Scientist: The target is a RelE/StbE family addiction module toxin from Leptotrichia wadei.

Target sequence: MKYKVIIREKAEKQLNKLDNSIKLKIMRYIKQNLNETDNPKKFGKALRYNLKGFWRYQVENYRIIAKIEESELFILVVQINKRDKIYI

Starting nanobody, numbered sequentially along its chain: QVQLVESGGGLVQAGGSLRLSCAASGRYFRYLSMGWFRQAPGKERESVAAISSSGGSTHYADSVKGRFTISRDNSKNTVYLQMNSLKPEDTAVYYCAAVNLFGSLSDIDAFYWGQGTQVTVSS

Structure prediction before any mutation:
């Protein structure tokens, strides 16, 4: 079973604001580790409390916040921010 | 799962207009950025236009700017491509796709594809 990544519009906009070097690293991470994976939790950490149900992945000092839709085999990327700026 | 079905292709004289439609099935359409691609015989498939899931951002290939308009109606799960001032070089099979955008058409990844609709522009 392979998951497909859907990058939500807010996350697309956040990526578009980044310097090209870090944008490319984040794009590469998503393509290599999340898209078409059979184990979306492998490199991630489940979030708790007010972010329960979300997962986070790290690329340098940025976080990728996602929701894993197991029944539909989607990884919904909802935010891409520096570690100290997560708004859900 | 998402299924995409294009319609509205056909034969048209140069300078004419066509409107392509892409009907999407499934309940994830509102999350999907969408794109139109085309492939002429003997050429690689190229991106033509893309639209964000809300419809708030659109992107166009330089070869079609000012002539083509992408739009969407999320209440109908449909994406459109209005093609005006058509030229013979616009002749291609046109594909609808669900895409991830990374800021531009050069950074576009399609992950669901329609079957395509033929557009033929005669001189």
């Amino acid at each position: 079973m392979k998951y497909k990544v859907i990058i939500r519009e807010k996350a697309e906009k956040q990526l578009n604001k980044l310097d090209n070097s870090i944008k490319l690293k984040i794009m590469r991470y998503i393509k290599q580790n999340l898209n078409e994976t059979d184990n979306p939790k492998k490199f991630g950490k489940a979030l708790r409390y007010n972010l329960k149900g979300f997962w986070r992945y790290q690329v340098e000092n940025y976080r990728i916040i996602a929701k894993i839709e197991e029944s539909e085999l989607f990884i919904l990327v909802v935010q891409i921010n520096k570690r100290d700026k997560i708004y859900i | 799962q998402v299924q995409l079905v294009e319609s509205g292709g056909g034969l048209v004289q140069a300078g004419g207009s066509l409107r392509l439609s892409c009907a999407a099935s499934g309940r994830y359409f509102r999350y999907l950025s969408m794109g139109w691609f085309r492939q002429a015989p003997g050429k690689e498939r190229e991106s033509v236009a893309a639209i964000s899931s809300s419809g708030g951002s659109t992107h166009y290939a330089d070869s079609v700017k000012g002539r083509f308009t992408i739009s969407r109606d999320n209440s109908k799960n449909t994406v459109y491509l209005q093609m005006n001032s058509l030229k013979p070089e616009d002749t291609a099979v046109y594909y609808c796709a669900a895409v991830n955008l990374f800021g531009s058409l050069s950074d576009i990844d399609a992950f669901y594809w329609g079957q395509g609709t033929q557009v033929t522009v005669s001189s």

Colleague: Nothing here is measured; all structures and effects on binding are a model's predictions.

Scientist: True or false: with S53F, the nanobody no longer binds as well as the starting design, our baseline.

Colleague: True, it is predicted to bind far less well. S53, in CDR2, hydrogen-bonds to E9 on a target helix. Phenylalanine has no hydroxyl for that bond and needs much more room, which may be why no reliable binding pose emerges.

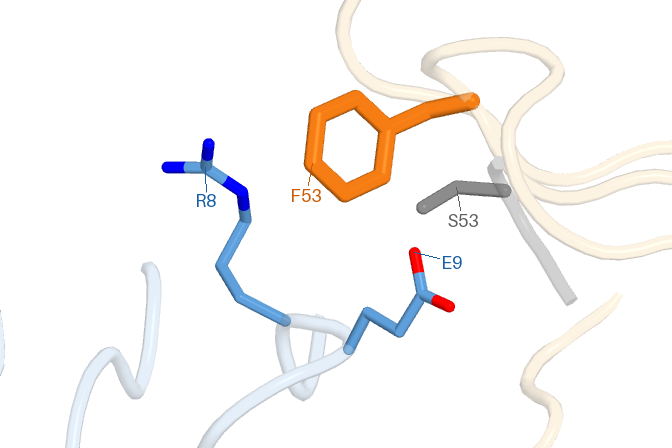
S53F near target R8 and E9, with the old side chain gray, the new one orange and target residues blue. In every panel, a dashed line is a polar contact in that particular model; the description keeps to bonds found in a majority of the models.

Scientist: Does L101P, in CDR3, improve complementarity with the target?

Colleague: No, predicted binding is about unchanged. The backbone of L101 hydrogen-bonds to target E12, whereas proline, which lacks a backbone NH, rests against target V5 and I7. The nanobody shifts: its Y28 and Y31 gain contacts along that strand, while L32 leaves target I6, and S52 and S53 lose their bonds to target E9. The trade seems even, and leucine stays.

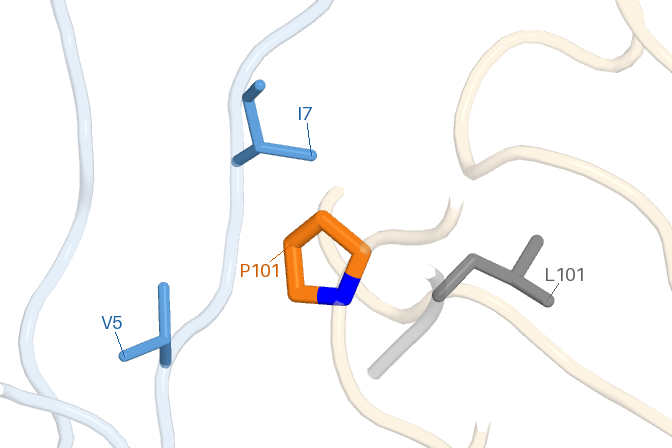
L101P with target V5 and I7, the old binder overlaid on the new pose.

Scientist: Would S53Y hurt how the nanobody sticks?

Colleague: Yes, it's predicted to hurt badly. Again, no dependable pose replaces the one with serine bonded to target E9. Tyrosine has a hydroxyl, but at the far end of a ring, so both substitutions suggest this spot needs something small.

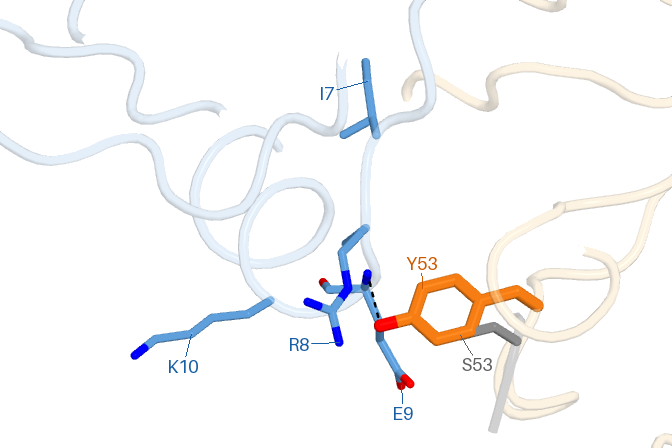
S53Y beside target I7, R8, E9 and K10.

Scientist: Does G103E strengthen the nanobody's hold?

Colleague: No, modelled binding gets weaker. G103, in CDR3, only grazes target N16 and K23. Glutamate lies against target M27, and the nanobody's D109 gains a hydrogen bond to target N35. But neighboring F102 loses its packing on target L15 and its backbone bond to K23, and S52 lets go of target E9. The added side chain probably disturbs how the loop sits.

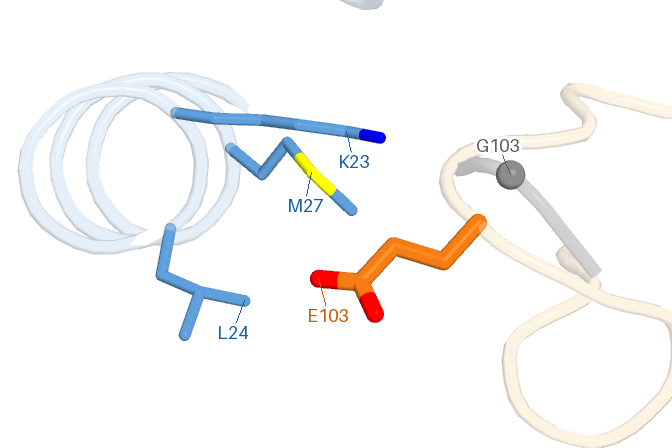
G103E with target K23, L24 and M27, the old binder overlaid on the new pose.

Scientist: Would Y28S make a stronger or a weaker candidate?

Colleague: Neither; the predictions look equivalent. In CDR1, Y28 lies against target E72 and F74. Serine still touches F74 and hydrogen-bonds to E72, though the nanobody's Y112 loses contact with target K4. The new bond may offset the missing ring. The baseline keeps tyrosine.

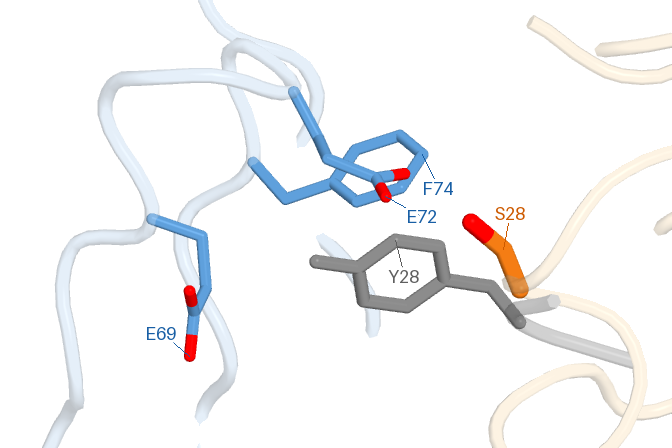
Y28S near target E69, E72 and F74.

Scientist: True or false: with G103I, the nanobody falls short of the baseline.

Colleague: True, predicted binding drops. Isoleucine presses against target K23, which glycine hardly reaches, yet F102 again loses its backbone bond to that residue. With charged and hydrophobic replacements sharing this loss, glycine's small size or flexibility seems to matter.

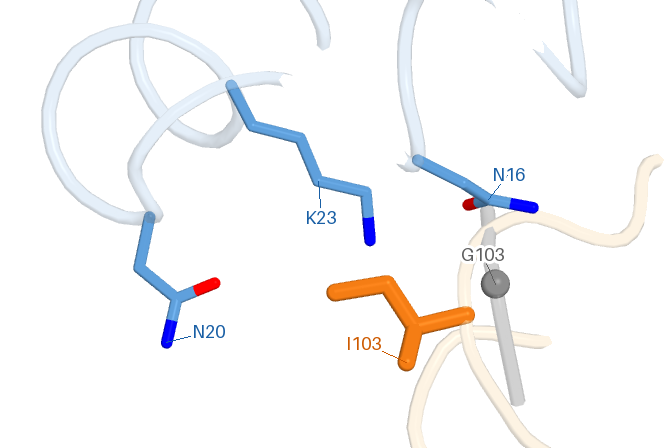
G103I beside target N16, N20 and K23.

Scientist: Does F111D give a better fit at the interface?

Colleague: No, computed binding worsens. F111, in CDR3, covers K4 and I6 on a target strand. Aspartate forms a salt bridge with K4 but gives up the packing on both. A lone charge pair, competing with water, apparently cannot make up the difference.

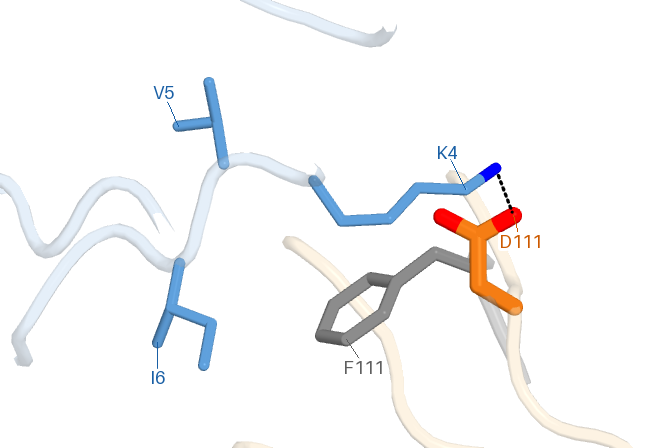
F111D with target K4, V5 and I6.

Scientist: Would S33N, in CDR1, hurt binding?

Colleague: No, the model suggests no real effect. Asparagine hydrogen-bonds to target E12 just as serine does. Elsewhere, the backbone of the nanobody's Q1 gains a bond to target E72, while its R30 comes close to the similarly charged target R8. One neutral donor seems as good as the other, so serine remains.

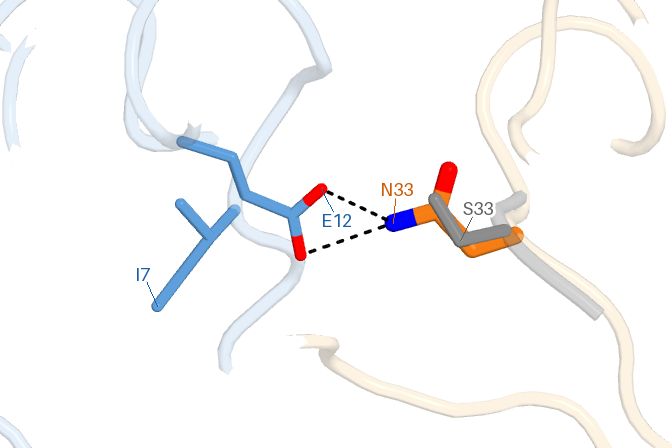
S33N near target I7 and E12.

Scientist: Does S33D tighten the grip?

Colleague: No, it is expected to loosen it. Serine's hydrogen bond gives way to a negative charge beside target E12, itself negative, and the nanobody's Y112 comes off target K4. Since similarly sized asparagine is tolerated, repulsion is the likely cause.

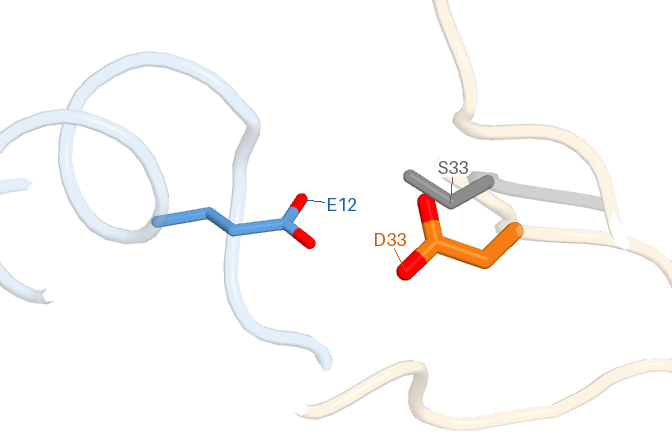
S33D beside target E12.

Scientist: Is S33F a stronger or a weaker candidate?

Colleague: Stronger, going by the prediction. Phenylalanine gives up the hydrogen bond to target E12 and lies against both E9 and E12. Glutamates have nonpolar stems, which a ring can cover without adding charge. The Q1 bond to target E72 appears too, but it also does with S33N, so the packing is the better explanation. S33F joins the baseline.

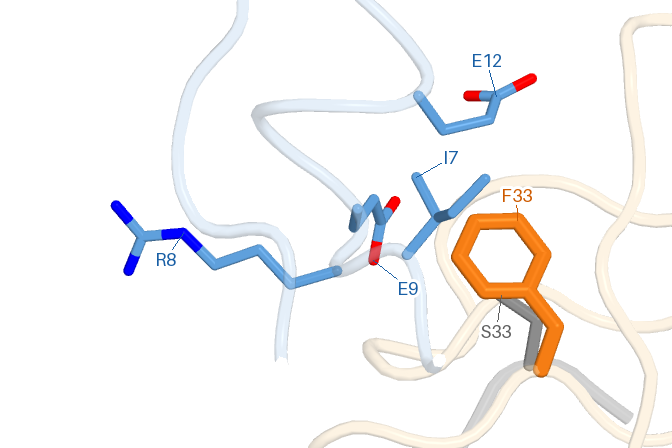
S33F with target I7, R8, E9 and E12.

Scientist: True or false: with F33W, the nanobody binds less well than this new baseline.

Colleague: True, and the predicted loss is large. Phenylalanine spans target E9 and E12, while tryptophan keeps only E12. Its double ring may be too big to sit the same way, although one missing contact hardly explains so steep a fall.

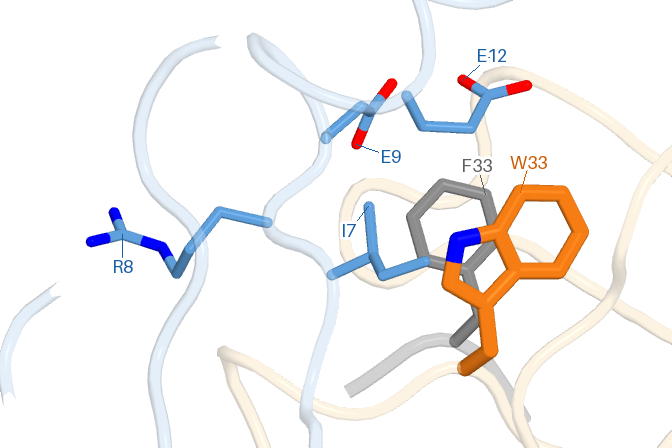
F33W with target I7, R8, E9 and E12.

Scientist: Does F102Y improve complementarity?

Colleague: No, modelled binding is essentially unchanged. F102 nestles against target I7, L15 and M27, with its backbone bonded to K23. Tyrosine preserves all that and also touches target K31. The shared ring probably does the work in this hydrophobic patch, and phenylalanine stays.

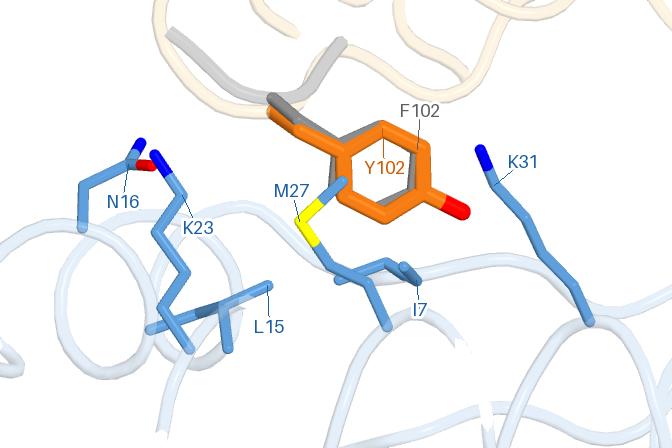
F102Y among target I7, L15, N16, K23, M27 and K31.

Scientist: Would Y28K hurt the nanobody's hold?

Colleague: No, little change is predicted. In the current baseline, Y28 hydrogen-bonds to target E69 and lies against E69, E72 and F74. Lysine makes salt bridges with both glutamates while still touching E72 and F74. The nanobody's G103 gains a backbone bond to target N16, and Q1 loses its bond to E72. Matching the charges brings no evident net gain, so lysine isn't kept.

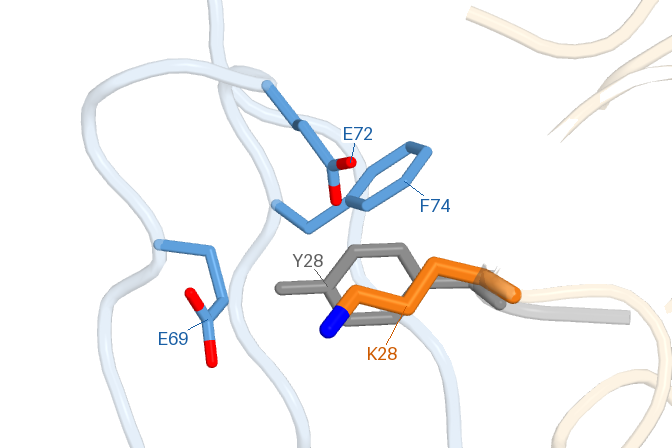
Y28K near target E69, E72 and F74.

Scientist: Does Y28F strengthen binding?

Colleague: Yes, in the model it does. Removing the hydroxyl costs the hydrogen bond to target E69, but the ring keeps its packing on E69, E72 and F74 and now reaches L76. Since serine and lysine only match tyrosine, this site seems to tolerate polar groups while preferring a wholly nonpolar ring. Y28F is carried forward alongside S33F.

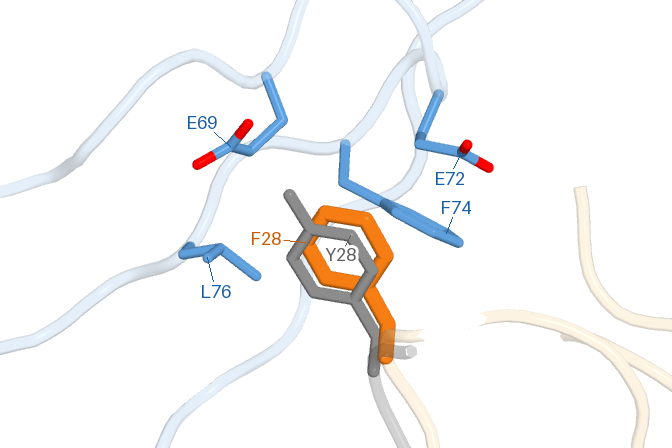
Y28F with target E69, E72, F74 and L76.

Scientist: Would S54Y be a stronger or a weaker candidate?

Colleague: Much weaker, by prediction. S54, in CDR2, hydrogen-bonds to target E9 through both backbone and side chain. Tyrosine merely leans on E9, and the nanobody's S52 stops packing there. As at position 53, a large ring seems unable to substitute for closely placed hydrogen bonds.

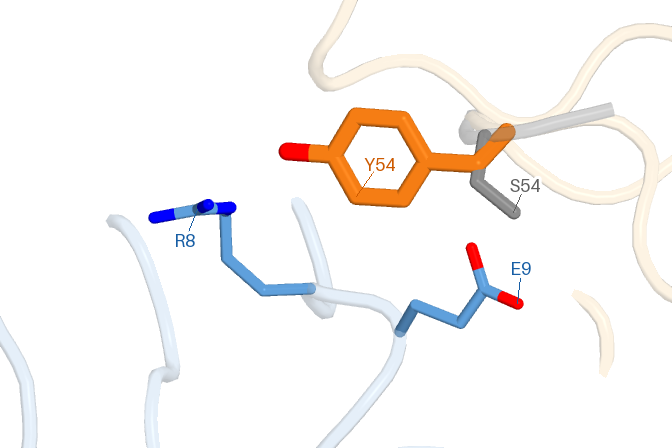
S54Y beside target R8 and E9.

Scientist: True or false: with F111Q, the nanobody no longer binds as well as the baseline.

Colleague: False; it is predicted to bind better. Glutamine gives up phenylalanine's contact with target I6 but still lies against K4. Its backbone bonds to K4, and its side chain bonds to the target's V5 backbone and to N35. These bonds apparently outweigh lost packing, including nanobody F28 on target L76 and Y112 on target F74. Aspartate is shorter and its side chain cannot donate hydrogen bonds, which may explain the contrast. F111Q is kept.

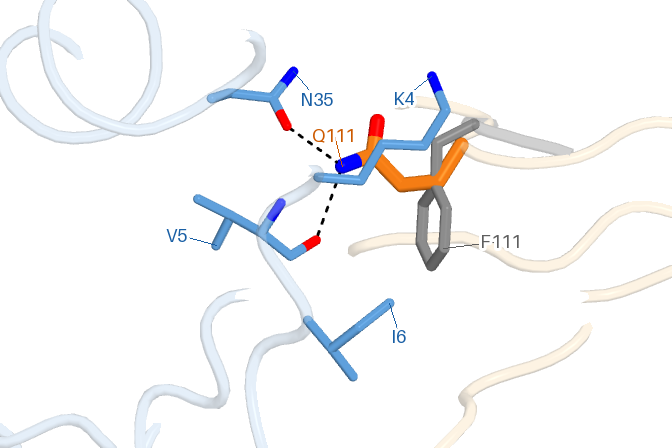
F111Q with target K4, V5, I6 and N35.

Scientist: Which design comes out best overall?

Colleague: The one combining Y28F, S33F and F111Q. It is predicted to bind far better than the starting nanobody, and its interface is modelled with confidence.

Final sequence: QVQLVESGGGLVQAGGSLRLSCAASGRFFRYLFMGWFRQAPGKERESVAAISSSGGSTHYADSVKGRFTISRDNSKNTVYLQMNSLKPEDTAVYYCAAVNLFGSLSDIDAQYWGQGTQVTVSS

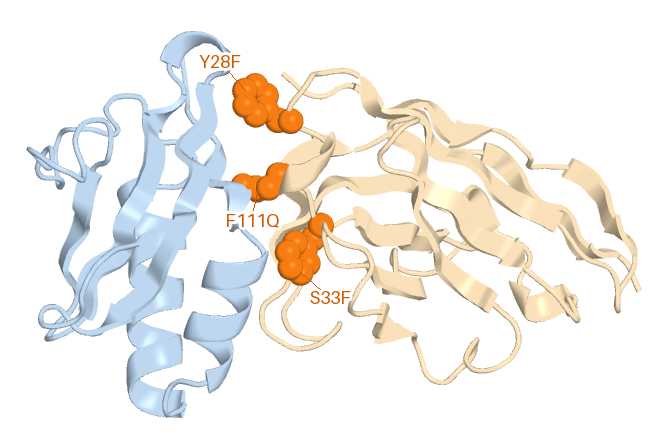
The whole final complex, with the target pale blue, the binder pale orange and side chains that differ from the start as orange spheres.

Scientist: So what does this target want from a binder?

Colleague: The predictions favor small hydrogen-bonding serines at nanobody positions 52 to 54 around target E9, and phenylalanine at 33 across target E9 and E12. They favor another phenylalanine at 28, against target E69, E72 and F74, and phenylalanine or tyrosine at 102, over target I7, L15 and M27, followed by glycine at 103. Along the target's strand from K4 to I7, they favor neutral amides that bond to its backbone, as the nanobody's Q111 and unchanged N100 do.

They argue against large rings at 53 or 54, tryptophan or a negative charge at 33, bulk at 103 and aspartate at 111. Although the target offers many charged residues, adding a salt bridge at 28 or 111 brings no predicted gain; well-fitted packing and hydrogen bonds appear to count for more.